The target was a transthyretin-like family-containing protein from the parasitic nematode Strongyloides.

Target sequence: MCKKNIIFIFLYTLYLVNIYGEEDKGERVEVRGTVLCNEESDDNVRVQIYREYLPAIKSINSPLNWTITNKEGKFDIFGMTTDSETIYPYVYLIHYCNNYSNKCPSLYTMKIPYRYISKNGTWPNPYNAGVIHLKKYINNCTYDNWVLR

Starting sequence of the 92-residue minibinder: MKEDVILPAYLQVFLYQMDTGEKNAEKSFSEVIKEISREQKEEGLKKVEYLIKNKESYVLQFPNGGFYLLPPNEKYRKMLEIAAKKLREALK

Predicted structure:
Amino acid sequence: MCKKNIIFIFLYTLYLVNIYGEEDKGERVEVRGTVLCNEESDDNVRVQIYREYLPAIKSINSPLNWTITNKEGKFDIFGMTTDSETIYPYVYLIHYCNNYSNKCPSLYTMKIPYRYISKNGTWPNPYNAGVIHLKKYINNCTYDNWVLR
Amino acid sequence: MKEDVILPAYLQVFLYQMDTGEKNAEKSFSEVIKEISREQKEEGLKKVEYLIKNKESYVLQFPNGGFYLLPPNEKYRKMLEIAAKKLREALK
Repeated sequence: MCKKNIIFIFLYTLYLVNIYGEEDKGERVEVRGTVLCNEESDDNVRVQIYREYLPAIKSINSPLNWTITNKEGKFDIFGMTTDSETIYPYVYLIHYCNNYSNKCPSLYTMKIPYRYISKNGTWPNPYNAGVIHLKKYINNCTYDNWVLR
Repeated sequence: MKEDVILPAYLQVFLYQMDTGEKNAEKSFSEVIKEISREQKEEGLKKVEYLIKNKESYVLQFPNGGFYLLPPNEKYRKMLEIAAKKLREALK
């Protein structure tokens, strides 16, 4: 019995390995943009991508990914999941443009259009957010909610 | 002025897999190339060729927010050359 099942399982397993051979079946998203403060590139903006909207970013809310804008104010951030759940990703820009307090960063948030989210481990078409002009800070914040490097 | 290159994600994954000895790195990259647009391949090729010509290191961005340094050594250069070759072949 066990030997017959082993032989039959081997052939079945070989077939499943060929179909099941992908390492990742989750959803993926890639977002690009250029960030300006007062018409100049802002090279110190922290960019984070989450699988859903978060009304407050806390130290326990791990982003799918994070990065920092380069000298040209540009970013390219890739996020992915390993589960089969649908995501509704948001990108957060954490910055100090025209923010003299230095106690509380400003936050810019954008929803990523659903059509840019790839499924079943496929590679996404990048979402180009274009040029993001940061504005005067008008926000309430709590320092406890900022997960910094 | 020298451009601060940011590689698209499919190239960053490939370079990481190659540097860490992932057995199927090249095969997986060839499959990705079939899947992405011509514009994505052209962009990737330009950026890889820039890195080859300028012999700069590259800092990979992990999907989980970490960073991984690729120093400008022979291994790094060979990995870039493999990527460029496959992209050129796919763009013919």

The site spanned several target strands and their neighbouring loops. The strands presented nonpolar side chains at W66, I68 and F78, alongside charged ones at E30, R32, K74 and D76. One loop carried N70 and K71, and another offered the rings of W123, P124 and P126. Nothing was measured experimentally: all structures and binding effects were computational predictions. Each trial edited the best design so far, called the parent sequence, and was compared with it.

In trial 1 the binder took on L7E, V13L and I36V, and its predicted engagement with the target was severely impaired. Binder V13, in the first helix, had rested against target W123, while binder loop residues L7 and I36 had grazed target D76 and W123, respectively. No reliable bound arrangement emerged. Altered packing at the tryptophan or a new acid near the aspartate could have been responsible.

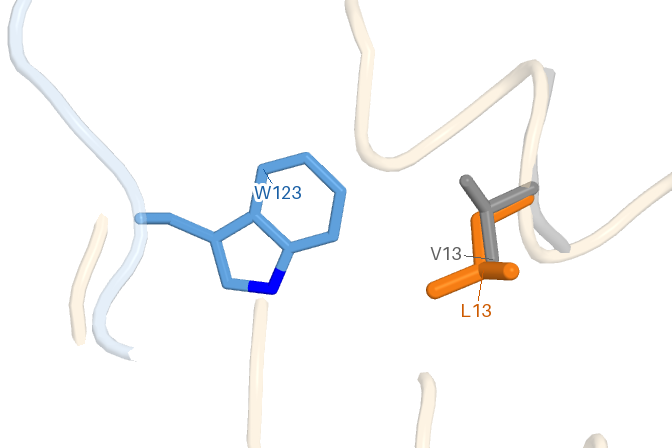
Binder V13L overlaid on the parent pose beside target W123, with the old side chain gray, the new one orange and the target blue. Dashes in these pictures mark polar contacts in a single prediction; some don't hold up in repeat predictions, and the text doesn't count them.

Trial 2, V32S, was a predicted setback. Binder V32, in the second helix, had lain against target W123. Serine kept that contact and added a hydrogen bond to the same residue, and the binder shifted position. The polar interaction apparently did not repay the loss of valine's nonpolar surface.

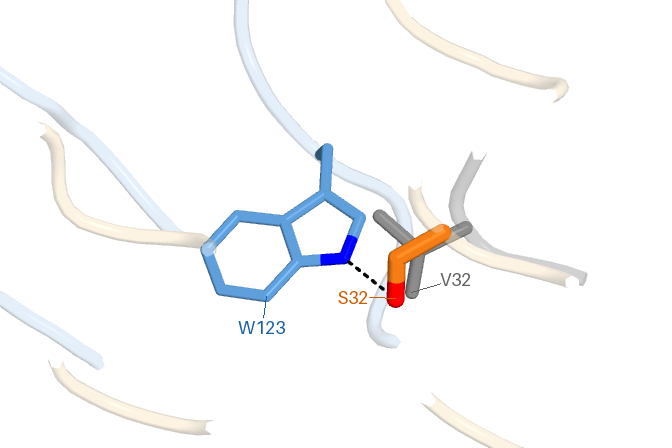
Binder V32S beside target W123.

Trial 3 set A9L against the parent sequence, and the computed result was far worse. Binder A9, in the first helix, had nestled against target F78 and W123 while its backbone hydrogen-bonded to target E30. With leucine, the binder could not be placed with confidence, suggesting that the space beside these rings was too small for it.

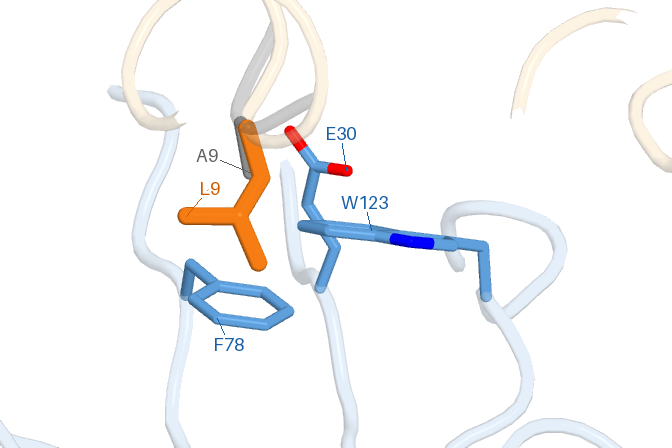
Binder A9L overlaid on the parent pose among target E30, F78 and W123.

In trial 4, the Y10Q, E43Q and Q61R form was predicted to grip the target much less tightly. Binder Y10 had leaned on target W123, binder E43 in the third helix had formed a salt bridge with target R32, and binder Q61 in the first strand had hydrogen-bonded to target T67. No dependable complex remained. An aromatic ring and a complementary charge had vanished together, and no single edit could be blamed.

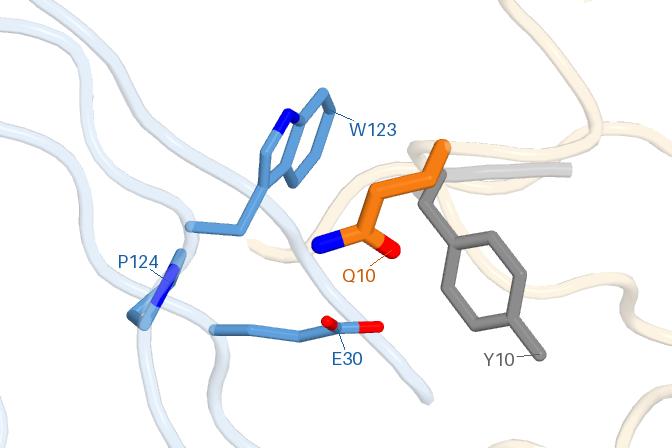
Binder Y10Q overlaid on the parent pose near target E30, W123 and P124.

For this binder, trial 5's V32Y, E35Y and F62L greatly hindered predicted binding. Binder V32 had touched target W123, and binder E35, in the same helix, had hydrogen-bonded to that residue's backbone. Binder F62, in the first strand, had bonded through its own backbone to target N65. The variant's placement was uncertain, perhaps because the tyrosines crowded the tryptophan.

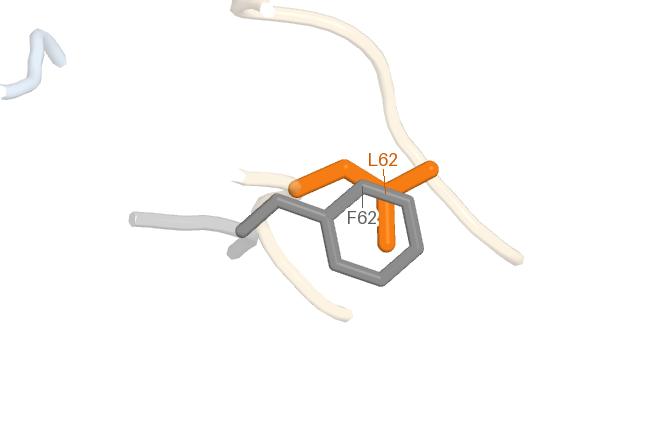
Binder F62L overlaid on the parent pose, with no target residue close enough to draw.

The D4N, A9V and P63A mutant of trial 6 was expected to bind far less avidly than the parent sequence. In the binder's loops, D4 had made a backbone hydrogen bond to target N70, and P63 had met target F78 and M80. No convincing pose survived. Enlarging binder A9 echoed trial 3, although the accompanying edits left the cause open.

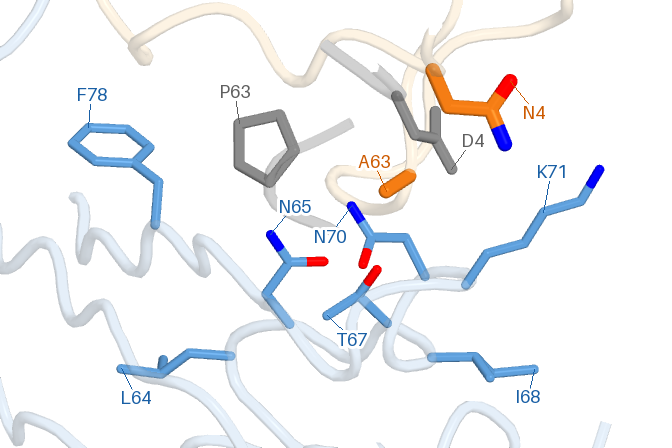
Binder D4N and P63A overlaid on the parent pose, with target residues including N65, N70 and F78.

When the binder acquired E35Y, Q40H and F62G in trial 7, its modelled engagement was sharply impaired. Binder Q40, in the third helix, had hydrogen-bonded to the backbone of target P124 and rested on target P126, close to where binder E35 held target W123. The new interface could not be trusted. Disturbed bonding along this target loop, or a binder strand loosened by glycine, offered possible explanations.

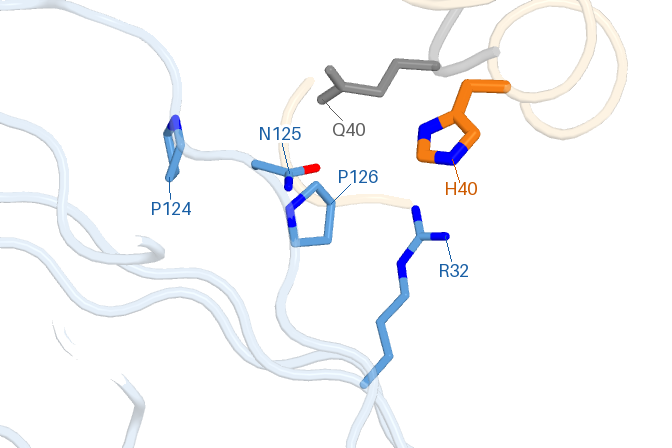
Binder Q40H near target R32, P124, N125 and P126.

Trial 8, combining D4R, F29I and Q61S, was a large predicted setback. Binder D4 and Q61 had bonded to target N70 and T67, respectively, whereas binder F29, in the second helix, had no lasting target contact. No credible docking resulted. Serine may have been too short to replace glutamine, or losing phenylalanine may have disturbed the binder's own packing.

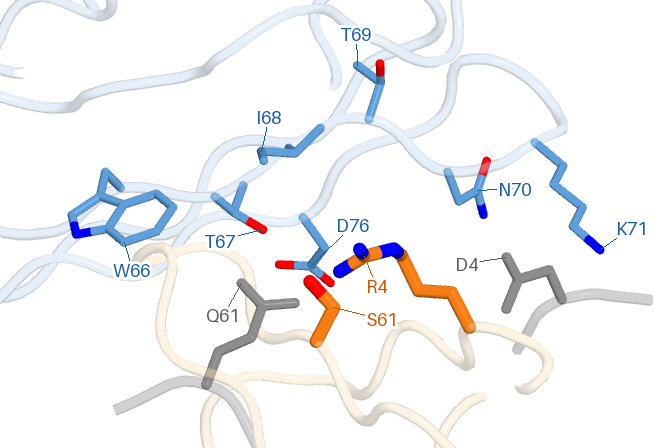
Binder D4R and Q61S overlaid on the parent pose, with target residues including T67, N70 and D76.

In trial 9, I6E was computed to be far worse than the parent sequence. Binder I6 had reached from its loop across target N70, K74, F75 and D76. Glutamate left no well-defined complex, plausibly because it put a charge into a packed patch that already included an aspartate.

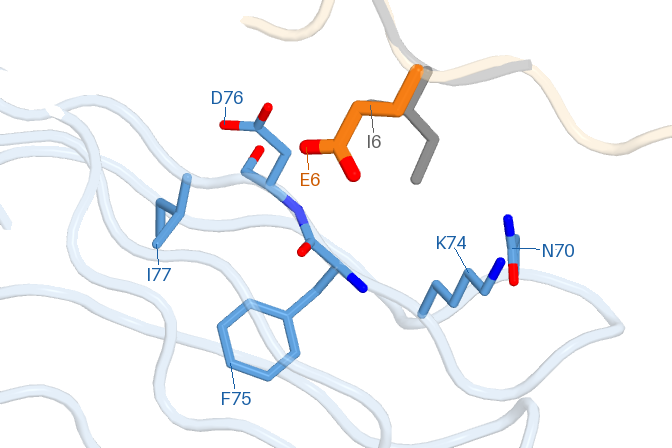
Binder I6E overlaid on the parent pose near target N70, K74, F75, D76 and I77.

The E3A form in trial 10 was predicted to grip the target more tightly. Binder loop residue E3 had sat near target E72, another negative charge, so alanine probably relieved a repulsion. It only brushed target N70, but the pose shifted: binder K2 gained a hydrogen bond to the backbone of target D43, and binder A9 settled against target E30. E3A was carried into the parent sequence.

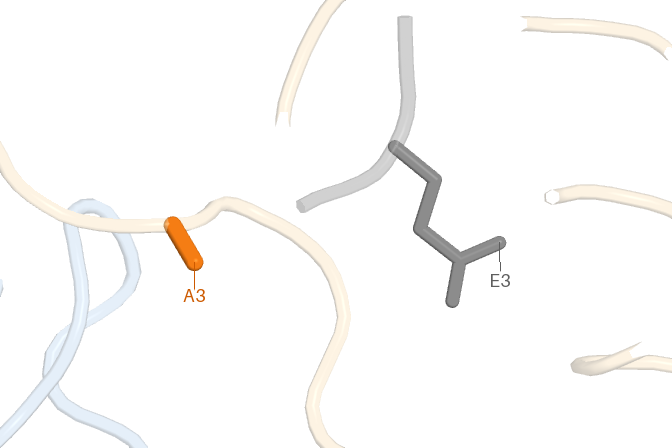
Binder E3A, with the old binder overlaid on the new pose and no target residue close enough to draw.

In trial 11, K2A, D4E and V32K strongly hindered modelled binding. Binder K2 had bonded to target D43, binder D4 had skimmed target N70 and K71, and binder V32 had still met target W123. The variant found no secure placement. Losing the lysine's bond or bringing a charge against the tryptophan could each have contributed.

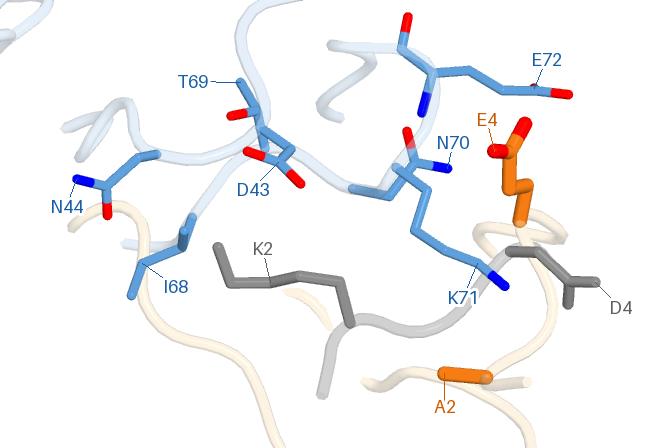
Binder K2A and D4E overlaid on the parent pose, with target residues including D43, N70, K71 and E72.

Trial 12's Y10F, E35Q and F62Q mutant was expected to bind more avidly than the parent sequence. Binder F10 stayed against target W123 without tyrosine's hydroxyl. Binder Q35 kept the hydrogen bond to that residue's backbone and now also packed against it, as might suit a neutral amide. Binder position 62 exchanged a glancing contact with target W66 for one with N65. Elsewhere, binder D4 regained its backbone bond to target N70, and binder F67 gained packing against target W66 and I68. All three edits were carried forward, their individual contributions unresolved.

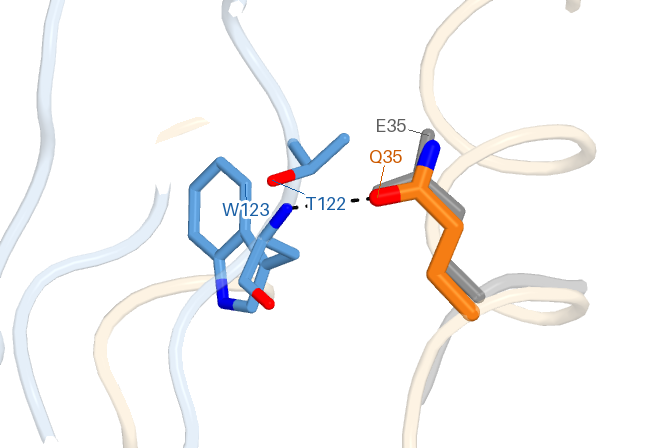
Binder E35Q beside target T122 and W123.

With I6A, G66L and P71Y in trial 13, the binder's predicted engagement was greatly impaired. The broad contact of binder I6 dwindled to a light touch on target N70. Binder position 66, in the second strand, grazed target F78 instead of W66, and binder position 71 still lacked a steady partner. Binder D4 gained a hydrogen bond to the backbone of target K71, but binder F67 lost target I68. Reduced nonpolar packing was a plausible cause.

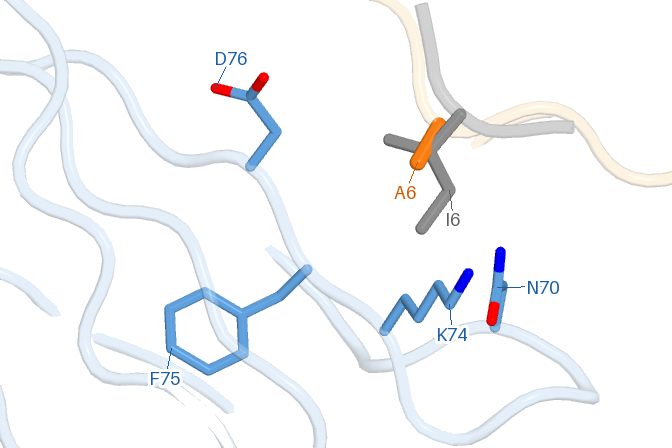
Binder I6A near target N70, K74, F75 and D76.

Trial 14, V32Y alone, was a major computed setback. Valine's contact with target W123 gave way to an unresolved interface. Together with the serine result, this suggested that the position needed a side chain both compact and nonpolar.

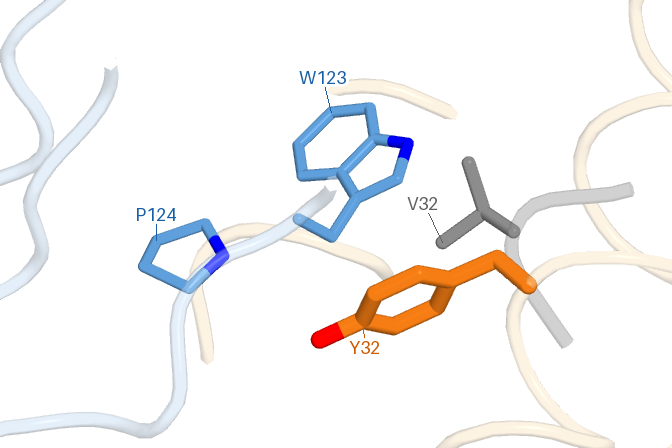
Binder V32Y beside target W123 and P124.

Trial 15 compared D4N, Q35G and F67H with the parent sequence, and the prediction was far worse. Binder N4 preserved the backbone bond to target N70, but binder G35 lost hold of target W123, and binder H67 kept target W66 without I68. As the pose moved, binder G65 gained a backbone bond to target W66 and binder V13 left target F78. The lost contacts seemed to outweigh the new bond.

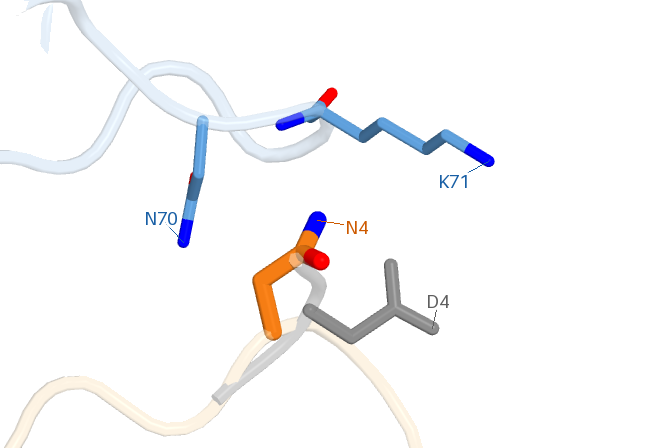
Binder D4N beside target N70 and K71.

The G66S form in trial 16 was modelled as gripping less tightly. Binder G66 had lightly touched target W66, whereas serine made no persistent contact, and neighbouring binder F67 lost its packing against target I68. Glycine may have allowed a strand conformation that seated the ring.

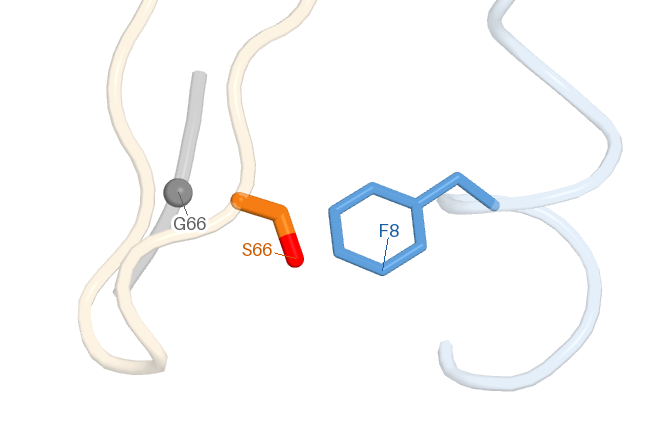
Binder G66S near target F8, with the old binder overlaid on the new pose.

For this binder, P8A in trial 17 greatly hindered predicted binding. Binder P8, just before the first helix, had made only faint contact with target E30, R32 and D76, yet alanine left no reliable pose. The contacts did not explain so large an effect, though proline's rigidity may have organised the loop.

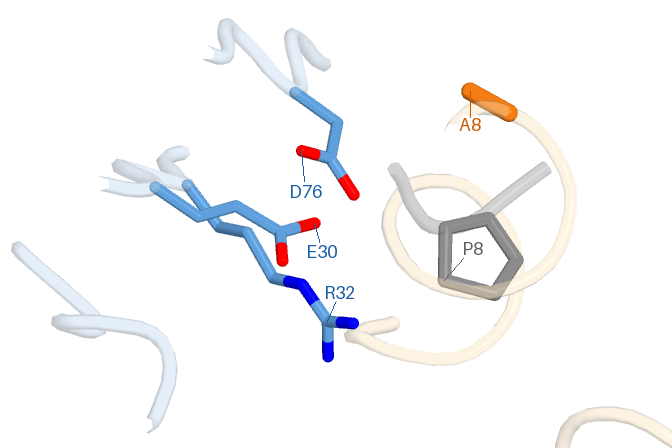
Binder P8A overlaid on the parent pose near target E30, R32 and D76.

The best design came from trial 12 and carried E3A, Y10F, E35Q and F62Q. It was predicted to be far better than the start, with a confidently modelled interface.

Final sequence: MKADVILPAFLQVFLYQMDTGEKNAEKSFSEVIKQISREQKEEGLKKVEYLIKNKESYVLQQPNGGFYLLPPNEKYRKMLEIAAKKLREALK

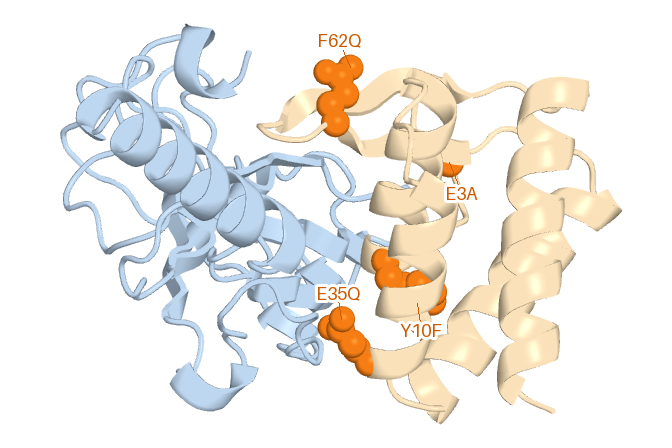
The final complex, with the target pale blue, the binder pale orange and side chains differing from the start as orange spheres.

The predictions favored a binder that surrounded target W123 with closely fitted side chains: aromatic F10, aliphatic V13, V32 and I36, and Q35, whose amide reached the target backbone. Further packing came from binder I6 on the patch around target F75, small binder A9 against target E30 and F78, and binder F67 across target W66 and I68. Polar links included binder E43 to target R32, binder K2 and Q61 to the backbones of target D43 and D76, and the backbones of binder D4 and G65 to target N70 and N65, although none was tested alone.

Single edits gave the clearest guidance. On the binder, the predictions favored alanine over an acid at position 3 near target E72, a nonpolar side chain at 6, proline at 8, a small residue at 9, valine at 32 and glycine at 66. They disfavored negative charge at 6, extra bulk at 9 or 32, and trading the nonpolar fit at 32 for a hydrogen bond.